Nanobody variants against the Fusobacterium dinitrogenase iron-molybdenum cofactor protein

Target sequence: MNNEILRVGFPTNDEVTVEEHFGHCEKFAVFSIKDGEIVNKEILVAPEHAPGVFPRFIADNNINVVITGGMGQRAIDLIKGNGGEVILGAQGNIEDILKIYLEGELYSKGSACAHHHHDHE

Starting nanobody (VHH) sequence: EVQLVESGGGLVQPGRSLTLSCAASGFTFSDYIMTWYRQAPGKQRELVAFIHGGRIYYADSVKGRFTISRDNAKNSIYLQMNSLRPEDTALYYCAAFKFPPGRAEIIKYYWGQGTQVTVSS

The two are predicted to dock like this:
Amino acid sequence: MNNEILRVGFPTNDEVTVEEHFGHCEKFAVFSIKDGEIVNKEILVAPEHAPGVFPRFIADNNINVVITGGMGQRAIDLIKGNGGEVILGAQGNIEDILKIYLEGELYSKGSACAHHHHDHE
Amino acid sequence: EVQLVESGGGLVQPGRSLTLSCAASGFTFSDYIMTWYRQAPGKQRELVAFIHGGRIYYADSVKGRFTISRDNAKNSIYLQMNSLRPEDTALYYCAAFKFPPGRAEIIKYYWGQGTQVTVSS
């Protein structure tokens, strides 16, 4: 049985809207996804604002995808170096963004399975 | 070049109906999730509905009253708005977005200029 859980994290101050800057948030909203469904939501307190701390926090909390307005290139490199994914340009309501993100993921998996497994990105 | 042009907004009395249209060019629906958003004065933009590959979503506030549809031959989407309420007063935006597959890390958002819907006695 495959028990893969995808964890998607959003920097936030008000638990409702995504923050513009990854490193300037007080909290993270983290959603656990199984089989395309949200199975858990938790609010984590953001760590201290110091170099390298936020990317470490992402790794330590097993957050696979970070969705934010913006992020510095060094933080992007650190998160991707640990196997994470970074999505920029997000703004507005976290749960709206998440719904659309999950729709995009479902479509991408369906398309890949139906047509070919060797497509370059 | 991607273009999104909304039309069909106006002033209507509560309980009446309107149909919004959005004509898109420069892409296919298979690559983008087509959406309607709305923004009332002083509020955050909110997701109203999306349509993608035959899958449809409605926000709870409009479910049962609004219907999103598409015409693939014209690259157009529509929002049939029935039983309008003063709370539906907003600037309505057509938007198309695509979450990055693999190496692209920035959400691609294309927004129309919006069409005003005012529901008032």
């Amino acid at each position: 049985m495959n028990n893969e859980i995808l964890r998607v994290g959003f920097p936030t101050n008000d638990e409702v809207t995504v923050e513009e800057h990854f490193g300037h948030c007080e909290k993270f909203a983290v959603f656990s996804i199984k089989d395309g469904e949200i199975v858990n939501k938790e609010i984590l307190v953001a760590p201290e604002h110091a170099p390298g701390v936020f990317p470490r926090f992402i790794a330590d909390n097993n957050i696979n995808v970070v969705i934010t307005g913006g992020m510095g290139q060094r933080a992007i490199d650190l998160i991707k170096g640990n196997g994470g994914e970074v999505i920029l340009g997000a703004q507005g309501n976290i749960e709206d963004i998440l719904k659309i993100y999950l729709e995009g993921e479902l479509y991408s998996k369906g398309s890949a399975c139906a047509h070919h497994h060797h497509d370059h990105e | 070049e991607v273009q999104l042009v909304e039309s069909g907004g106006g002033l209507v009395q509560p309980g009446r109906s309107l149909t919004l249209s959005c004509a898109a060019s420069g892409f296919t629906f298979s690559d983008y999730i087509m959406t309607w958003y709305r923004q009332a004065p002083g509020k955050q933009r909110e997701l109203v509905a999306f349509i993608h590959g035959g899958r449809i979503y409605y926000a709870d506030s409009v479910k049962g009253r609004f219907t999103i549809s598409r015409d693939n031959a014209k690259n157009s989407i529509y929002l049939q708005m029935n039983s309008l309420r003063p709370e539906d007063t907003a600037l309505y935006y057509c938007a198309a977005f695509k979450f990055p597959p693999g190496r692209a890390e920035i959400i691609k958002y294309y927004w129309g200029q919006g069409t005003q819907v005012t529901v008032s006695s």

The site on this Fusobacterium protein combined a helical stretch, from Asp96 to Tyr107, with a strand running from Glu85 to Leu88. In the starting design, hydrophobic side chains from the nanobody's framework and binding loops (CDRs) gathered around target Ile100, while binder His52 and Arg55 made polar contacts with target Glu103. CDR3 paired with the target strand through backbone hydrogen bonds.

All structures and outcomes here were computational predictions, and none was measured. Numbering is sequential along each chain and follows no antibody scheme. Each variant was made from, and compared with, the best design so far, called the parent.

1. Changing CDR3 phenylalanine 99 to leucine was computed to be about neutral, and the parent was kept. Phenylalanine had lain against target Ile87, Ile100 and Tyr101, whereas leucine met Tyr101 and Gly104. A smaller hydrophobic side chain apparently served about as well as the ring.

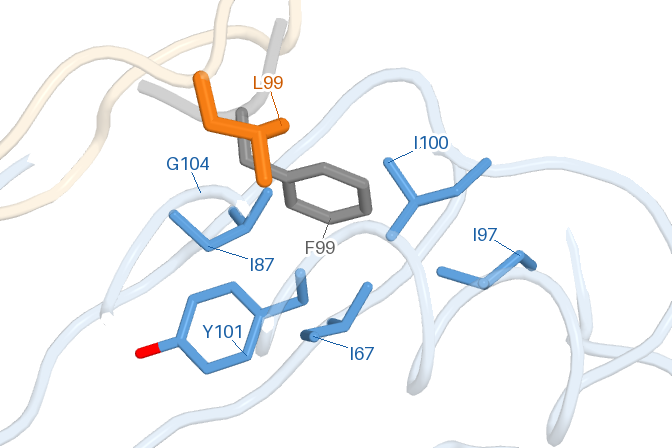
Phenylalanine 99 to leucine, with the old side chain in gray, the new one in orange and target residues, including Ile87, Ile100, Tyr101 and Gly104, in blue. In every panel, a dashed line is a polar contact in that particular model; the text goes by what most predictions agree on, which may be fewer bonds.

2. In CDR1, isoleucine 33 to histidine was computed to be strongly unfavorable. Isoleucine had rested on target Ile100 and Glu103, but with histidine the complex could not be modelled reliably. A polar ring may have suited this partly hydrophobic spot poorly.

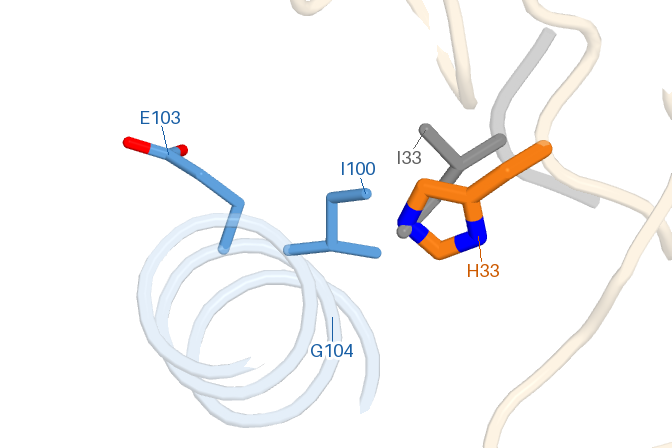
Isoleucine 33 to histidine, beside target Ile100, Glu103 and Gly104.

3. Two CDR3 mutations, arginine 103 to proline and glutamate 105 to isoleucine, were together computed to be strongly favorable, and this variant became the parent. Arginine had lacked a stable target contact, while the proline backbone hydrogen-bonded to target Lys80. Binder position 105 gave up its salt bridge to Lys80, kept its backbone bond to target Leu88, and gained a backbone bond to Val86 and packing against Glu85 and Ile87. Isoleucine, branched at its beta carbon, tends to favor strands, and proline may have stiffened the loop, but their contributions were not separated.

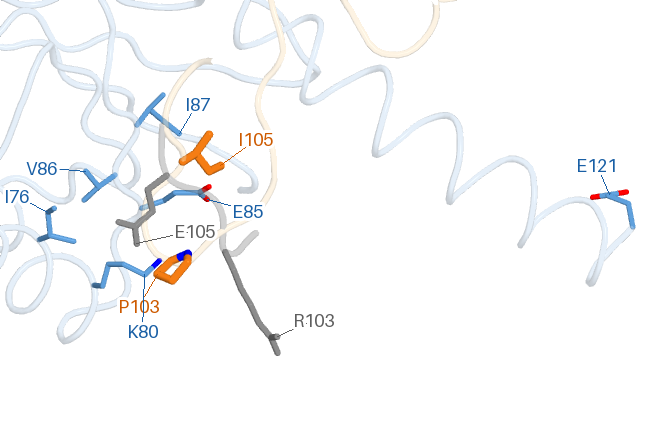
Arginine 103 to proline and glutamate 105 to isoleucine, with target Lys80, Glu85, Val86 and Ile87.

4. Isoleucine 107 to leucine, also in CDR3, was computed to be unfavorable. The backbone bond to target Leu88 survived, but the side chain shifted from target Ile87 and Ala90 to Gly89 and Ala90. Since the two residues are isomers, shape probably mattered, with beta branching better suited to this paired segment.

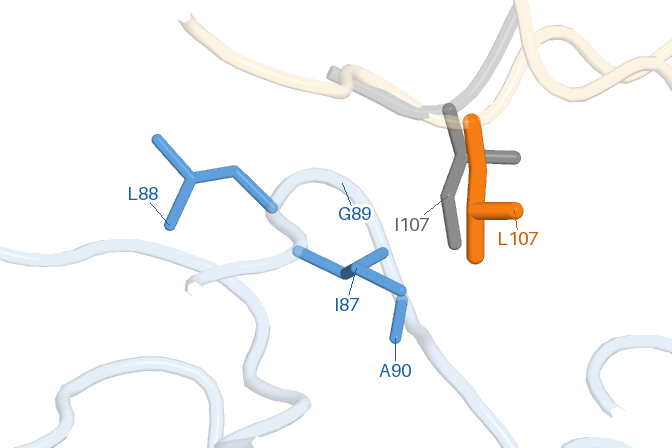
Isoleucine 107 to leucine, along target Ile87 to Ala90.

5. Combining isoleucine 33 to valine in CDR1 with tyrosine 109 to alanine in CDR3 was computed to be unfavorable. The shorter valine still reached target Ile100 but no longer Glu103. Alanine lost the hydrogen bonds that tyrosine had made to target Gln91 and the Gly89 backbone. This variant alone could not show which loss mattered.

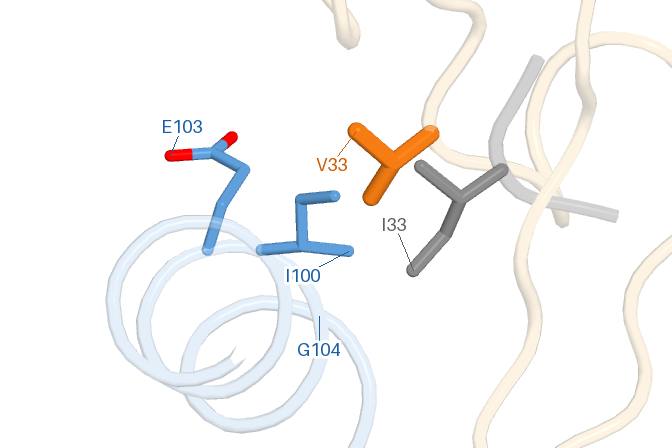
Isoleucine 33 to valine, near target Ile100, Glu103 and Gly104.

6. The CDR2 mutation arginine 55 to lysine was computed to be unfavorable. Lysine preserved the salt bridge and packing with target Glu103 but lost contact with Leu106. Positive charge alone seemed insufficient, perhaps because arginine's longer side chain and flat tip covered more of the helix.

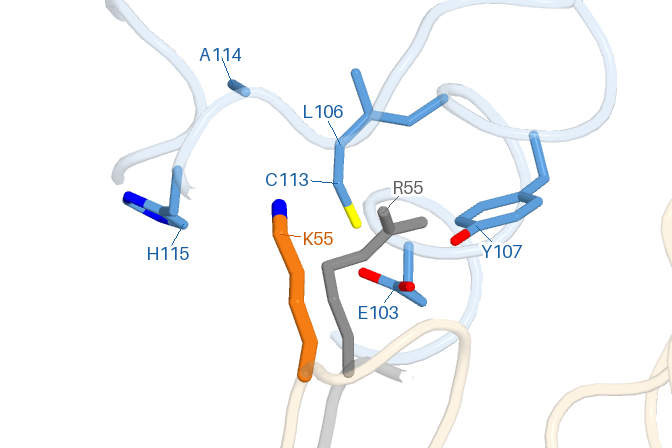
Arginine 55 to lysine, with target Glu103, Leu106 and Tyr107.

7. Mutating CDR1 isoleucine 33 to serine was computed to be highly unfavorable. No dependable binding arrangement emerged, so the new contacts were unknown. Small, polar serine presumably could not replace the hydrocarbon bulk that had met target Ile100 and Glu103.

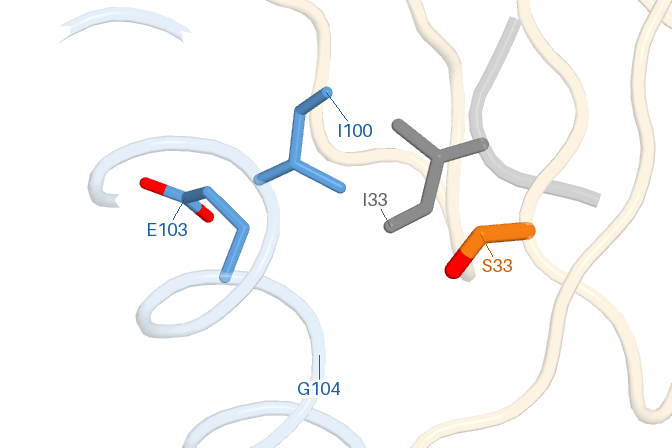
Isoleucine 33 to serine, next to target Ile100, Glu103 and Gly104.

8. Phenylalanine 29 to isoleucine in CDR1, paired with tyrosine 109 to alanine in CDR3, was computed to be favorable, and both were carried forward. Neither residue at binder position 29 consistently touched the target, and alanine again gave up the bonds to target Gly89 and Gln91. Framework Leu47 gained contact with target Lys99, but the contacts did not clearly explain the improvement. The tyrosine was dispensable in this setting, which cast suspicion on the valine in variant 5.

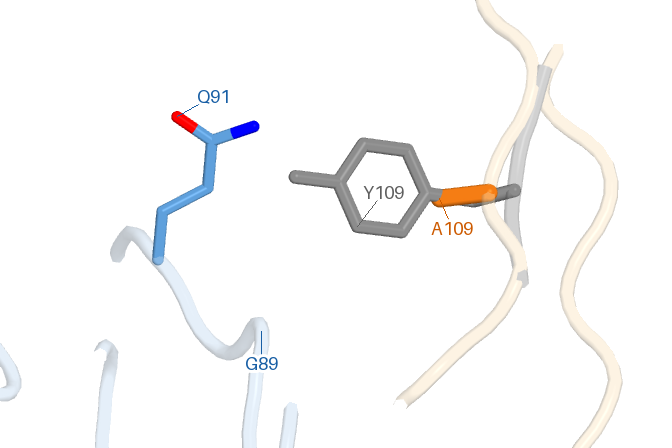
Tyrosine 109 to alanine, with target Gly89 and Gln91.

9. Together, histidine 52 to valine in CDR2 and phenylalanine 99 to methionine in CDR3 were computed to be strongly unfavorable. Histidine had hydrogen-bonded to target Glu103 and leaned on Tyr107, whereas valine only grazed Gly104 and Tyr107. Methionine kept target Tyr101 but lost Ile87 and Ile100. Binder Ile33, Tyr37 and Leu47 also lost contacts, although Arg55 and Ile106 gained some. Removing a polar partner of target Glu103 was a plausible cause, though not an isolated one.

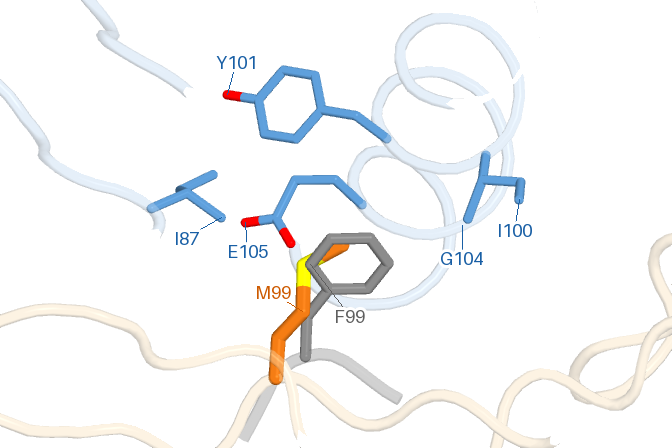
Phenylalanine 99 to methionine, among target Ile87, Ile100 and Tyr101.

10. The adjacent CDR3 mutations isoleucine 106 to tyrosine and isoleucine 107 to methionine were computed to be unfavorable. Tyrosine settled against target Leu88, which its predecessor had only brushed. Methionine retained the backbone bond to Leu88, but its packing shrank from the whole target stretch between Ile87 and Ala90 to Ala90 alone. Binder Ala104 also lost target Val86. Both mutations removed beta branching, which may have loosened the segment's fit.

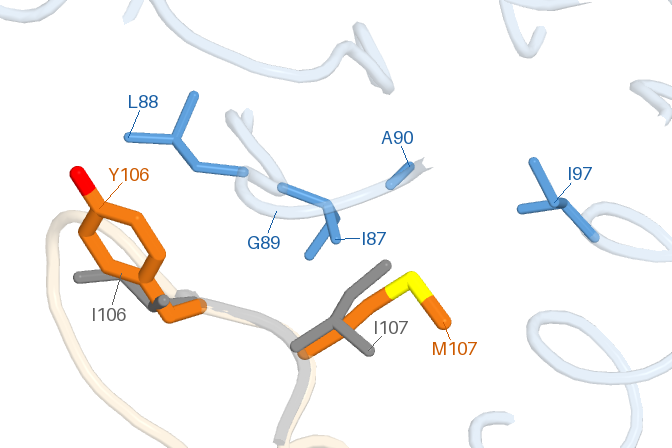
Isoleucine 106 to tyrosine and isoleucine 107 to methionine, along target Ile87 to Ala90.

11. Proline 100 to valine in CDR3 was computed to be favorable and gave the next parent. Neither residue had a persistent target contact. Elsewhere, binder Phe99 gained target Gly104 and binder Ile106 packed against target Leu88, while binder Ile33 and Leu47 lost target Ile100. The benefit was probably indirect, perhaps from releasing proline's constraint on the loop backbone.

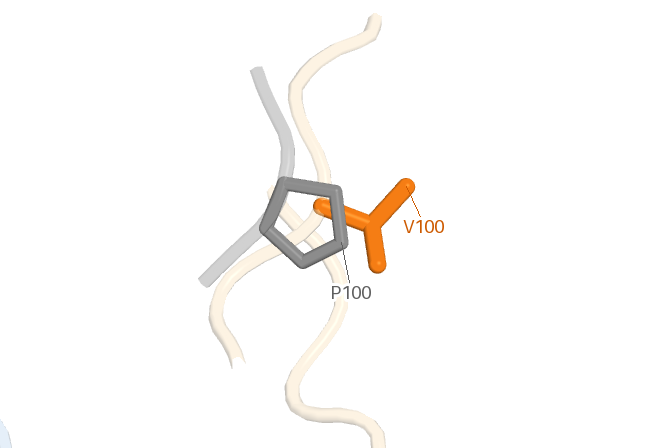
Proline 100 to valine, with no target residue near enough to be drawn.

12. A variant carrying isoleucine 33 to leucine in CDR1 and alanine 104 to isoleucine in CDR3 was computed to be strongly unfavorable. Leucine added target Ile100 to the existing Glu103 contact, and the new isoleucine met target Ile76, Val86 and Leu88, just as alanine had. Binder Phe99 lost target Gly104. These modest shifts did not explain so large a penalty, though crowding at either position was possible.

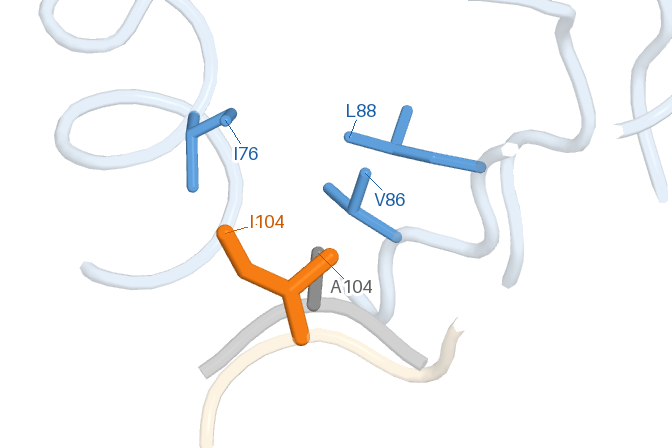
Alanine 104 to isoleucine, facing target Ile76, Val86 and Leu88.

13. Glycine 53 to isoleucine in CDR2, with isoleucine 105 to tyrosine in CDR3, was computed to be unfavorable. Binder position 53 acquired a contact with target Tyr107. The new tyrosine kept the packing against target Glu85 and Ile87 and the backbone bonds to Val86 and Leu88. The contacts offered no explanation, but losing glycine's backbone freedom or isoleucine's shape may have carried a cost.

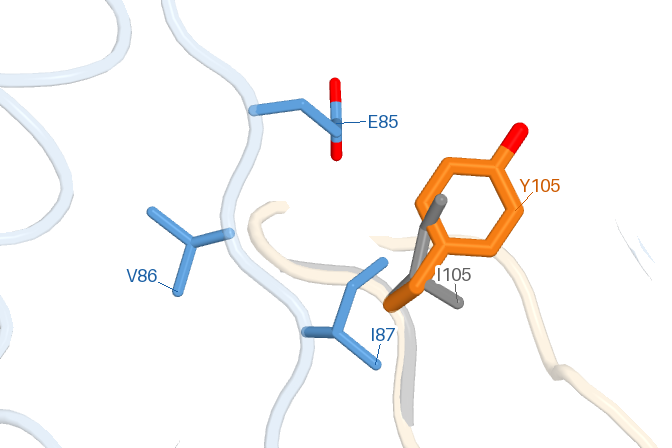
Isoleucine 105 to tyrosine, beside target Glu85, Val86 and Ile87.

14. Within CDR3, phenylalanine 99 to leucine plus isoleucine 107 to tryptophan was computed to be unfavorable. Leucine again let go of target Ile87 and Ile100. Tryptophan kept isoleucine's contacts and extended to target Ile97, Ile100 and Tyr101, while binder Ile106 lost target Leu88. Because the leucine had been neutral in an earlier parent, the bulky tryptophan was the likelier cause, despite its wider reach.

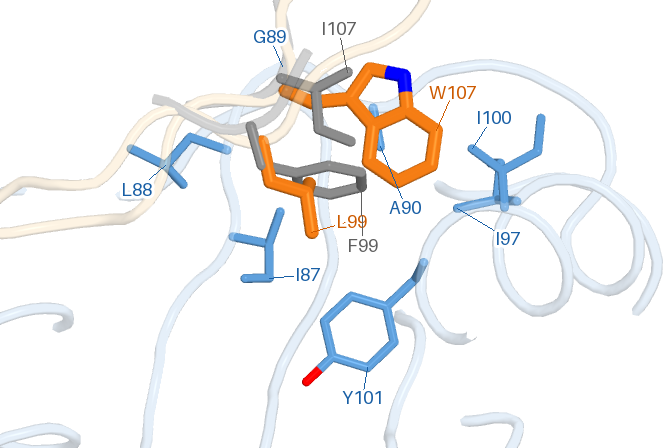
Phenylalanine 99 to leucine and isoleucine 107 to tryptophan, with target Ile87, Ala90, Ile97, Ile100 and Tyr101.

15. Pairing isoleucine 33 to tyrosine in CDR1 with phenylalanine 99 to isoleucine in CDR3 was computed to be highly unfavorable. Tyrosine exchanged target Glu103 for Ile100 and Gly104 and hydrogen-bonded to the backbone of target Glu105. Binder position 99 left target Ile87, Ile100, Tyr101 and Gly104 for Leu106. Binder His52 lost its hydrogen bond to target Glu103, and framework Tyr37 lost target Ile100, suggesting that the nanobody had shifted along the helix.

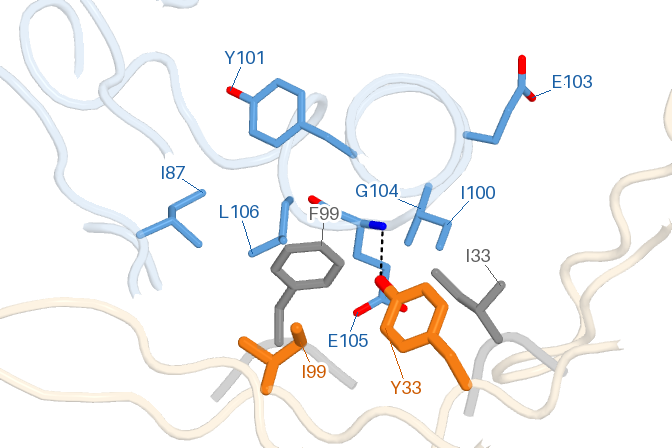
Isoleucine 33 to tyrosine and phenylalanine 99 to isoleucine, with target Ile100, Glu103, Gly104, Glu105 and Leu106.

The best design was variant 11, computed to be far more favorable than the start, with a confidently predicted interface. It carried phenylalanine 29 to isoleucine, proline 100 to valine, arginine 103 to proline, glutamate 105 to isoleucine and tyrosine 109 to alanine.

Final sequence: EVQLVESGGGLVQPGRSLTLSCAASGFTISDYIMTWYRQAPGKQRELVAFIHGGRIYYADSVKGRFTISRDNAKNSIYLQMNSLRPEDTALYYCAAFKFVPGPAIIIKAYWGQGTQVTVSS

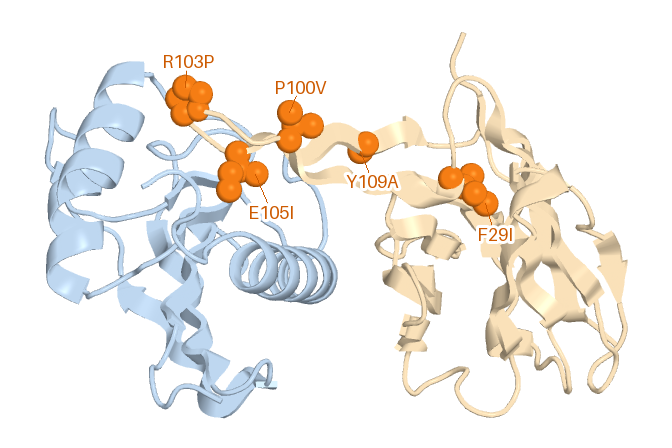
The whole final complex, with the target in pale blue, the binder in pale orange and side chains that differ from the start as orange spheres.

Along the target strand, the predictions favored a hydrophobic CDR3 whose backbone paired with target Val86 and Leu88. The preferred binder segment had Pro103, a small Ala104 and beta-branched isoleucines at 105 to 107, though only 107 was tested alone. Away from direct contact, they favored binder Val100, and Ile29 together with Ala109.

On the helix, they favored binder His52 and Arg55 as polar partners for target Glu103, with Ile33 packed beside it. Binder Tyr37, Phe97 and Phe99 covered target Ile100, and leucine was tolerated at binder position 99. The predictions argued against lysine at binder position 55, against leucine or larger residues at 107, and most consistently against replacing Ile33, since every variant that did so fared worse. Extra contacts from bigger side chains did not reliably improve predicted binding.